Side-chain replacements in a nanobody against an acyl-CoA thioesterase

The target is an acyl-CoA thioesterase from an unclassified Enterovirga.

Target sequence: MNGHVNNAVFAAMAESGRVNLFRTRLGDDERGETFWVIAKLTIEFKSELYYPGRVRTGTWIRHLGRSSLGLAQIIERDDGGVAATAEAVCVQMSRATRRPEPFSDARRRLANELLRSDPST

Starting nanobody, numbered sequentially along the chain: EVQLVESGGGLVQAGESLRLSCAASGSTSNIQEMGWYRQPPGKQREGVAAIDRYGGTTYAESVKGRFAISKANAKNTVYLQMNSLRPEDTAVYYCKVIDDLEAYWGQGTQVTVSS

Predicted starting complex, target first:
């Protein structure tokens, strides 16, 4: 086996990055009242990956809506080259109504801070 | 389009320190990560340190505790403080910047650590 990474693995890497951002940076949903759905995902494959090489996935908020996030993602090889890029639109949903749910003030504040590139000193 | 200007390389003795800097200019509003890679003589380019827009840092295991990456707010400038330099740190050091779509690379600056 030549160790070539197939295209489906790139999608899984991108998903892991989005899940990590949601869990670690957007505040706790202690009551489990919301969930995320993906409204759009675009992946551009730039180069092949080979095992056993390491990769890094970066995920960043690019746009903030009332109930949605626009995300940009990059998957990098360990030499720093870009293997893939992705764009995603994720929508916060109410479990009760099954409709888009506006972000809480707390979550919106956190998302806004991540959207900004100039933190106060 | 992002342009990168690197400085701070040179020749030093083992145990000494150097500070590299890299200033980004041009279309900088979407910069997500800045960092440093190096290419030792006869070897592949490897990651050294990176800092993302959220303040998260990563380091190669071989430089942890000796190197520190930092970023000047508002200047779009990244620094690499290199302490306790060793001959194996000899390499061309490249600044790298990632926006949403591409990676941009500096021209490289030589760091040579003599034994």

All structures and binding effects here are model predictions, and experiments might show something different.

Q: What does N30A do in the binder's CDR1?

A: The mutant ranks about level with the parent, meaning the best design so far, which here is the starting nanobody. Neither Asn30 nor alanine makes lasting contact with the target, so trimming this side chain probably costs nothing. The parent is kept.

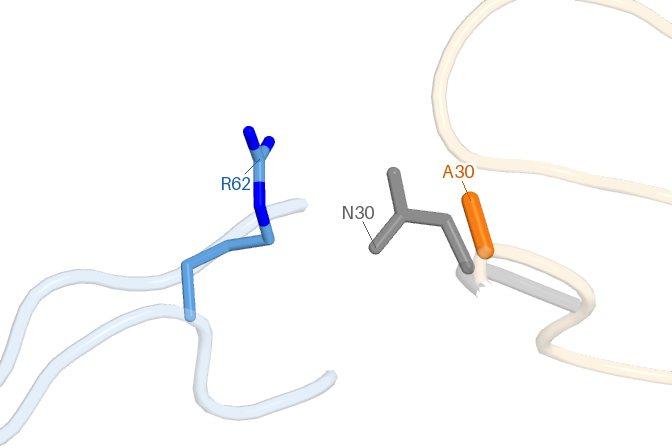
N30A near target Arg62, with the old side chain gray, the new one orange and target residues blue, as in all close-ups. Throughout, dashed lines are the polar contacts of just the one model drawn; the text counts only contacts that most of the models share.

Q: How does the binder respond to D52E in CDR2 together with K96Y in CDR3?

A: The pair is predicted to diminish binding and is dropped. Binder Asp52 only grazes target Trp60, whereas Lys96 forms a salt bridge with target Glu76 and hydrogen-bonds to the backbone of Gly80. Tyrosine cannot supply that positive charge, a plausible cause, but the mutant has no reliable pose and this comparison cannot separate the replacements.

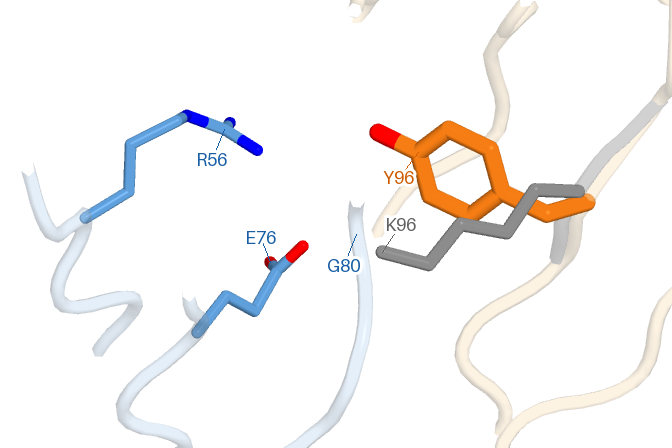
K96Y laid onto the parent's pose, with target Arg56, Glu76 and Gly80.

Q: What about Q32W in CDR1 with D100F in CDR3?

A: This mutant ranks worse, so the parent stays. Binder Gln32 rests on target Trp60, while Asp100 lies against target Ala72 and Arg62 and pairs with the arginine's charge. Either aromatic ring might be too bulky, though the mutant's placement is too uncertain to tell.

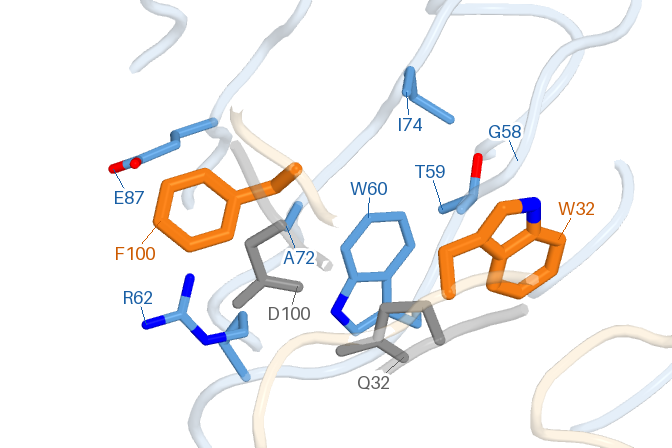
Q32W and D100F, with target Trp60, Arg62 and Ala72.

Q: What follows from E33Q in CDR1?

A: Predicted binding is essentially unchanged, and the replacement is not kept. Binder Glu33 forms a salt bridge with target Arg56 but also sits near the like charge of target Glu76. Neutral glutamine only brushes these residues and Trp60, so the lost attraction and the relieved repulsion may cancel.

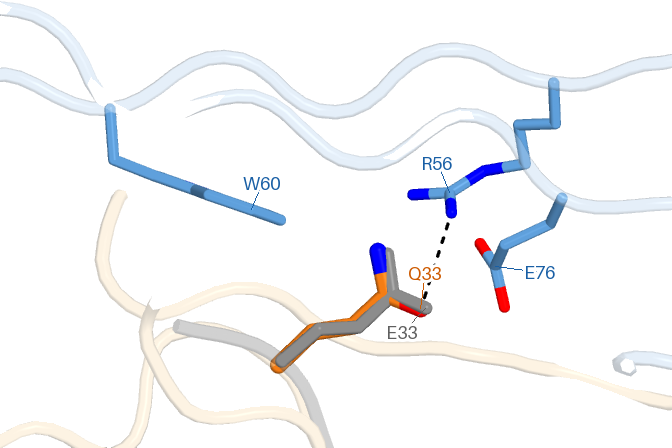
E33Q, with target Arg56, Trp60 and Glu76.

Q: How do S29I in CDR1 and I98S in CDR3 fare together?

A: They bring a predicted loss and are discarded. Binder Ser29 has no stable target contact, but Ile98 packs against Ile74 and Glu76 on a target strand. Small, polar serine would give up that nonpolar packing, making it the likelier cause, although neither replacement is tested alone and no dependable pose emerges.

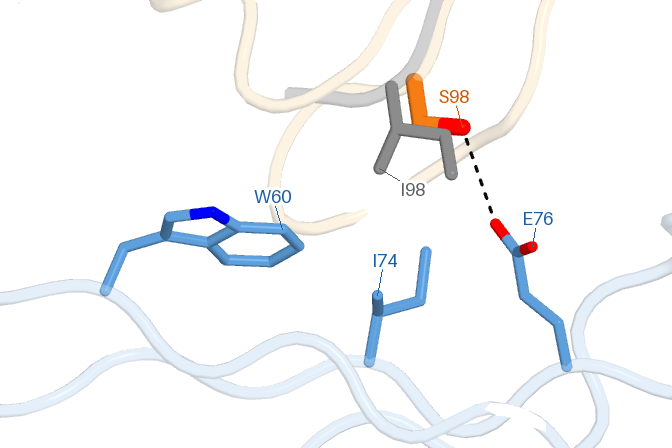
I98S, with target Trp60, Ile74 and Glu76.

Q: What happens with A50D in CDR2 and K96T in CDR3?

A: The mutant ranks worse than the parent, which is retained. Binder Ala50 makes only slight contact with target Arg56. Threonine at 96 lacks the charge and reach that lysine uses to engage target Glu76 and Gly80, and Asp50 adds acid near a patch that already holds some. Either could contribute, and the model cannot place this mutant with confidence.

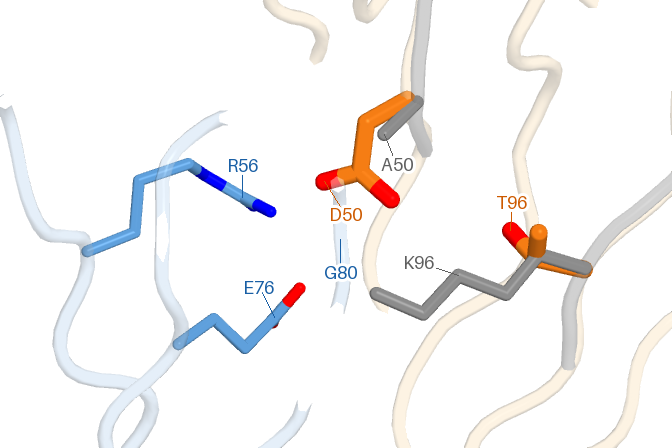
A50D and K96T laid onto the parent's pose, with target Arg56, Glu76 and Gly80.

Q: What is the effect of D100V in CDR3?

A: It makes no appreciable difference to the ranking and is not adopted. Valine still leans on target Arg62 but loses the salt bridge and the contact with Ala72. Binder Leu101 gains packing against target Thr85 and Glu87, while Lys96 loses its packing against Gly80. The salt bridge therefore seems dispensable, perhaps because nearby packing compensates.

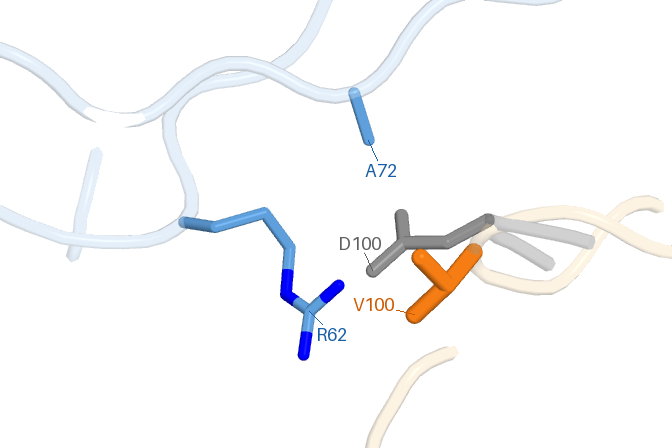
D100V, with target Arg62 and Ala72.

Q: What does D52E do on its own?

A: It is predicted to boost binding greatly, and this mutant becomes the parent. Where binder Asp52 merely skims target Trp60, glutamate forms a salt bridge with Arg25 on a target helix. One extra methylene apparently gives the charge the reach it needs. Binder Leu101 also settles against target Thr85, while Lys96 and Asp100 lose some packing. The result points to K96Y as the harmful member of the earlier pair.

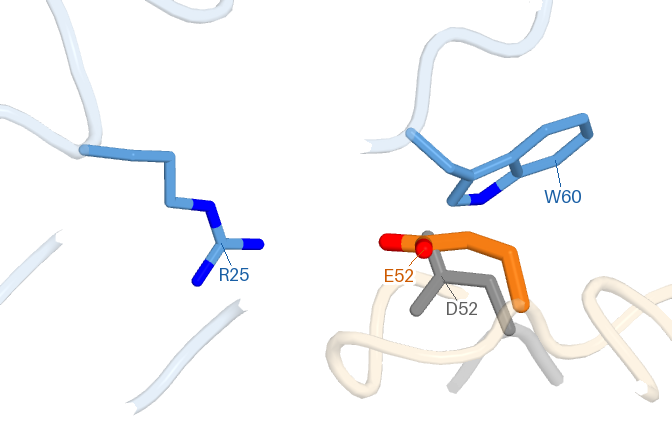
D52E, with target Arg25 and Trp60.

Q: How does L101Y in CDR3 compare with this parent?

A: It ranks worse and is set aside. Binder Leu101 lies across target Ala72, Ile74, Thr85 and Glu87 on the strands. Tyrosine makes only glancing contacts, including with target Ile74 and Thr85, and restored packing by binder Lys96 and Asp100 does not make up the difference. A compact aliphatic side chain seems to fit this surface better than a long, rigid ring.

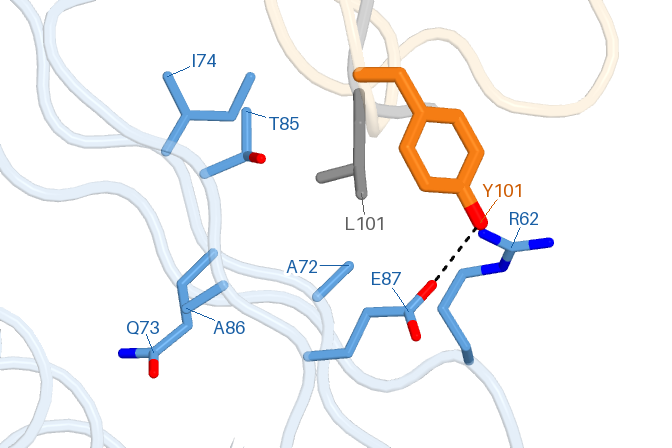
L101Y, with target Ala72, Ile74, Thr85 and Glu87.

Q: What comes of Y54R in CDR2?

A: The result is a predicted loss, so tyrosine stays. Binder Tyr54 nestles against target Leu21, Arg25, Trp60 and Leu114 and hydrogen-bonds to the backbone of Ile61. Arginine instead contacts target Glu113 and bonds to its backbone. The pose shifts, and the binder loses its Glu52 salt bridge to target Arg25 and some packing by Arg53 and Ile98. This largely nonpolar site appears to suit a ring with a polar tip.

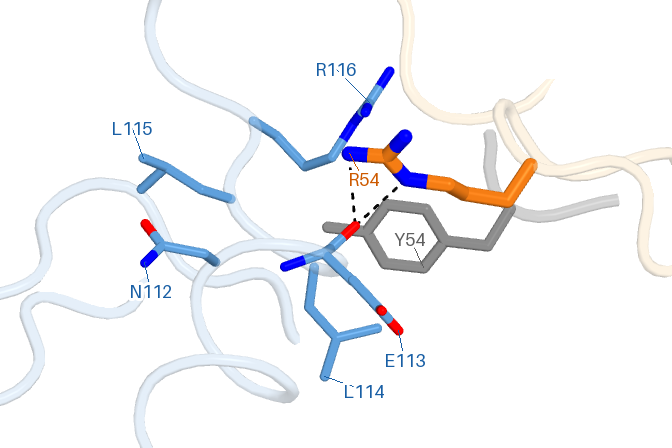
Y54R, with the parent laid onto the mutant's pose and target Glu113, Leu114 and Leu115 drawn.

Q: What do S29N and E33G do together in CDR1?

A: They are predicted to diminish binding and are not carried forward. Binder Asn29 just brushes target Asp118, and Gly33 loses glutamate's salt bridge to target Arg56. Binder Arg53 and Leu101 also come away from target Trp60 and Thr85, respectively. Since E33Q is tolerated, the missing charge alone is an unlikely explanation. Glycine may loosen the loop, but Asn29 could also matter.

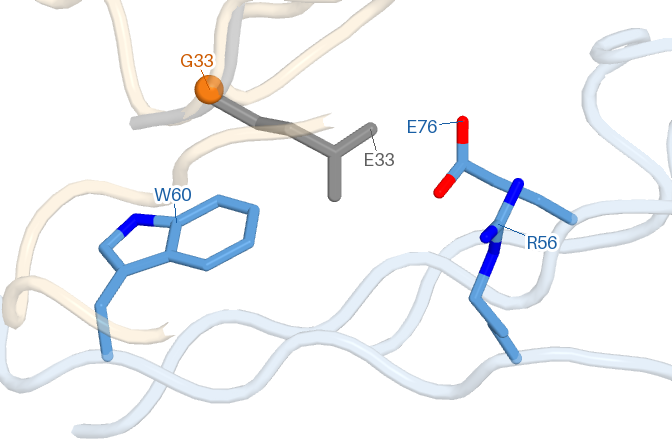
E33G, with target Arg56, Trp60 and Glu76.

Q: How does the CDR1 replacement Q32M fare?

A: It gives a predicted gain and joins D52E in the parent. Both glutamine and methionine rest on target Trp60, but methionine's flexible, nonpolar chain is probably a better partner for the indole ring. Binder Arg53 also gains a hydrogen bond to the backbone of target Ser117, and Leu101 adds contact with target Gln73.

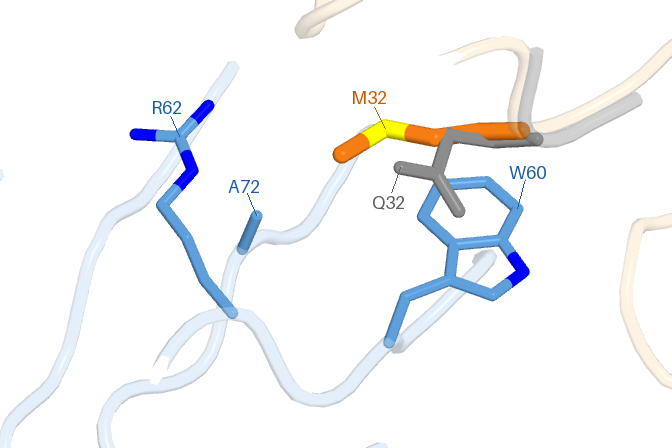
Q32M, with target Trp60, Arg62 and Ala72.

Q: What about D100E with A103G, both in CDR3?

A: The mutant ranks far worse and is dropped. Binder Glu100 keeps the salt bridge to target Arg62 and adds packing there, while position 103 stays in faint contact with target Val82. Binder Tyr37 and Tyr54 gain hydrogen bonds, but Leu101 loses target Ala72 and Gln73. Either replacement might disturb the loop, though the contacts do not readily explain so large a drop.

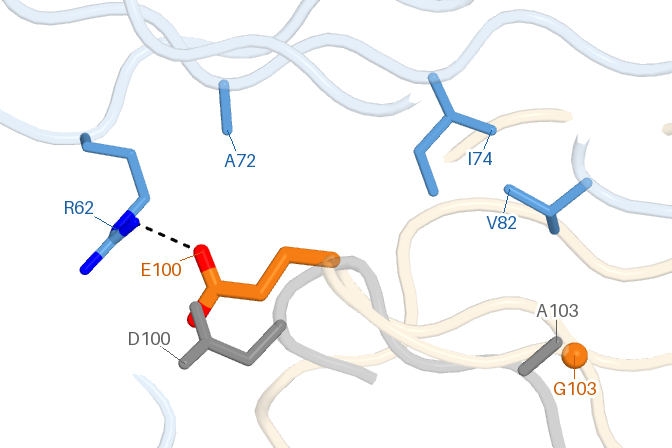
D100E and A103G, with target Arg62, Ala72 and Val82.

Q: What happens when CDR2 takes R53F and Y54F?

A: A large predicted loss follows, and the parent stands. Binder Arg53 and Tyr54 both lie against target Trp60 and Ser117, and they hydrogen-bond to the backbones of Ser117 and Ile61, respectively. The phenylalanines lose these contacts and touch target Arg116, with Phe54 keeping Leu114. Binder Glu52 also loses its bonds to target Arg25 and Trp60. The missing tyrosine hydroxyl may be important, but its effect is not isolated.

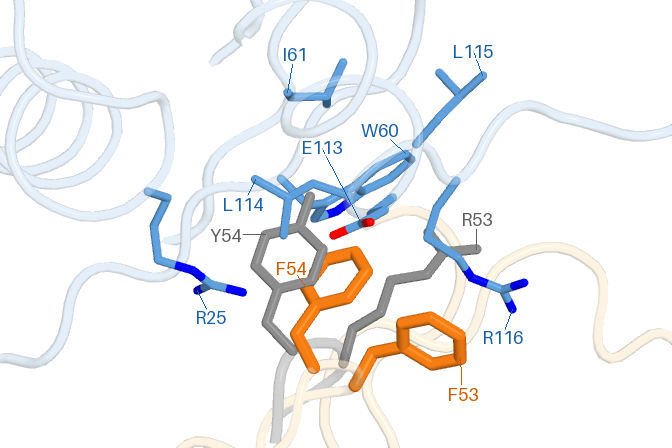
R53F and Y54F, with target Arg25, Trp60, Ile61, Leu114 and Arg116.

Q: What does L101Y do in the parent that carries Met32?

A: Here it is predicted to diminish binding sharply, so leucine remains. Binder Leu101 sits against target Ala72, Gln73 and Thr85, while tyrosine only skims target Glu44, Lys46, Ile74 and Thr85. In both parents, the larger ring seems unable to reproduce leucine's fit.

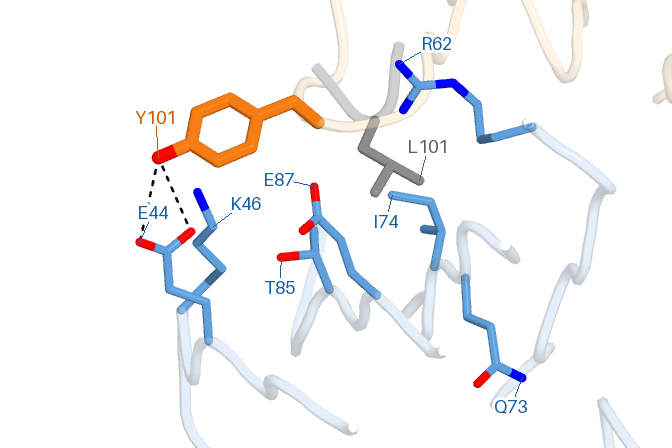
L101Y, with target Glu44, Lys46, Gln73, Ile74 and Thr85.

Q: How does CDR3 respond to K96T combined with I98M?

A: This mutant ranks far worse and is discarded. Threonine gives up the salt bridge from binder Lys96 to target Glu76 and the hydrogen bond to Gly80, while methionine changes the shape that meets target Ile74. No trustworthy pose results, as with every mutant lacking Lys96. That pattern implicates the lysine without clearing I98M.

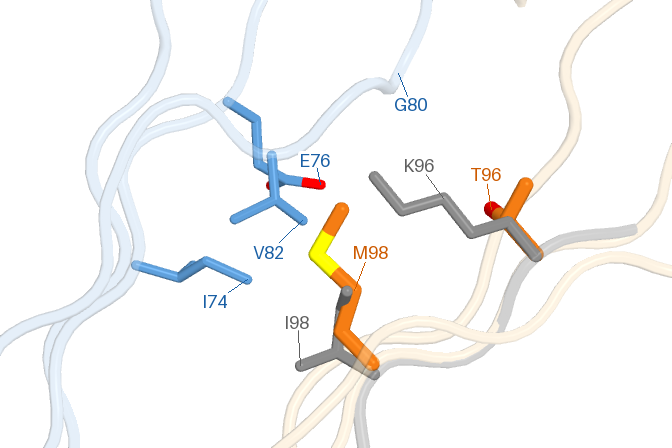
K96T and I98M laid onto the parent's pose, with target Ile74, Glu76 and Gly80.

Q: What is the effect of I98W alone?

A: It brings a large predicted loss and is not kept. Binder Ile98 touches target Ile74, whereas tryptophan spreads over Trp60, Gln73, Ile74 and Thr85. Other contacts form too, but binder Leu101 loses target Ala72 and Gln73, and Arg53 loses its bond to target Ser117. The big ring may crowd out its neighbor, so broader contact need not mean a better fit.

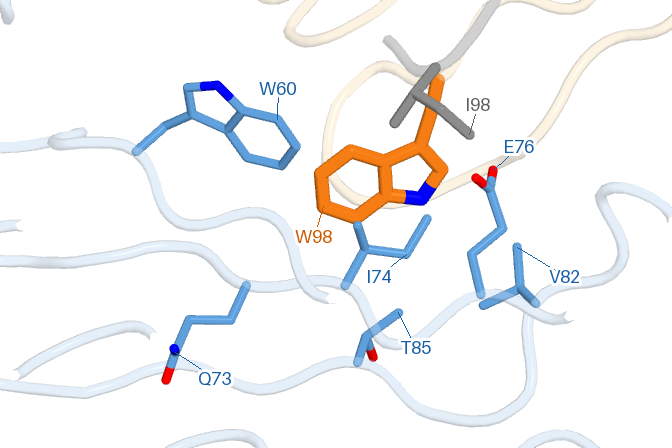
I98W, with target Trp60, Gln73, Ile74 and Thr85.

Q: And R53Q in CDR2?

A: The ranking holds about steady, and the parent keeps arginine. Binder Gln53 still lies against target Trp60 but gives up the packing and backbone hydrogen bond at Ser117. Those contacts, and the positive charge, thus appear to add little. Their removal alone probably does not explain the loss seen with R53F and Y54F.

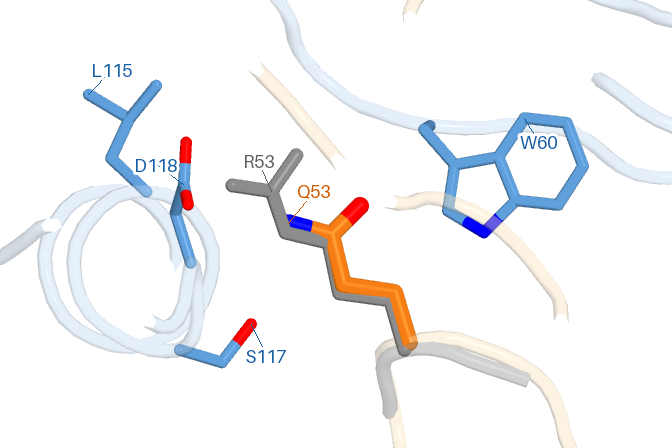
R53Q, with target Trp60, Leu115 and Ser117.

Q: What do N30S in CDR1 and E102K in CDR3 do together?

A: The mutant ranks better, and both replacements are carried forward. Binder Asn30 only grazes target Arg62, and Ser30, Glu102 and Lys102 have no persistent target contact. The contacts do not explain this gain. Loop shape or overall charge might be involved, but neither replacement can be credited separately.

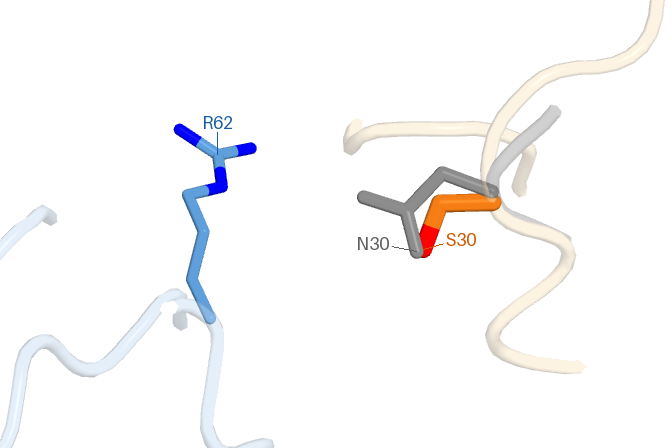
N30S, with target Arg62.

The best design overall carries N30S, Q32M, D52E and E102K. It ranks far better than the starting nanobody, and its interface is predicted with confidence.

Final sequence: EVQLVESGGGLVQAGESLRLSCAASGSTSSIMEMGWYRQPPGKQREGVAAIERYGGTTYAESVKGRFAISKANAKNTVYLQMNSLRPEDTAVYYCKVIDDLKAYWGQGTQVTVSS

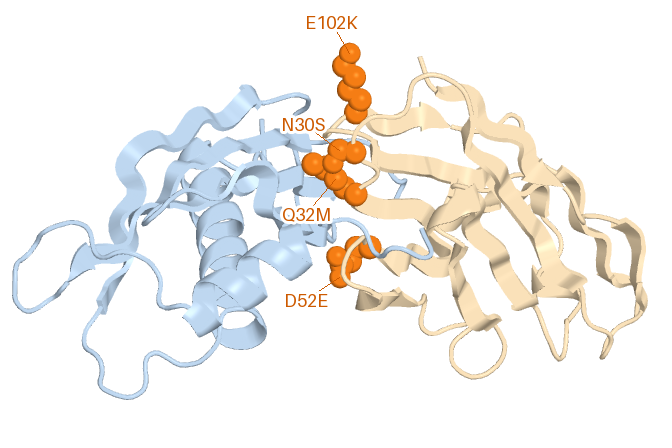
The whole final complex, with the target pale blue, the binder pale orange and side chains that differ from the start as orange spheres.

Q: What does this target want from a binder?

A: The predictions favor an interface built around target Trp60 and the strands beside it. At binder position 52 they favor glutamate, long enough to pair with target Arg25 and also able to hydrogen-bond to Trp60. Position 54 does best with tyrosine, which packs against target Trp60 and Leu114 and bonds to the Ile61 backbone. Position 32 prefers methionine, a flexible nonpolar partner for the tryptophan.

In CDR3, the predictions favor lysine at 96 for target Glu76 and Gly80, and moderately sized aliphatic side chains at 98 and 101: isoleucine against target Ile74, and leucine across Ala72, Gln73 and Thr85. Binder framework residues Tyr37, Arg45, Gly47 and Trp105 meet the target loop from Asp78 to Gly80, though their importance is untested. There is some freedom at binder positions 33, 53 and 100, where glutamine, glutamine and valine, respectively, are each tolerated. Ser30 and Lys102 are favored as a pair, for reasons that remain unclear.

The predictions argue against large aromatic rings at binder positions 98 and 101, arginine at 54, phenylalanines at 53 and 54 together, and removal of Lys96. They also disfavor the tested pairs that put glycine at 33 or 103, glutamate or phenylalanine at 100, or serine at 98, although the share of each replacement in those losses is unknown.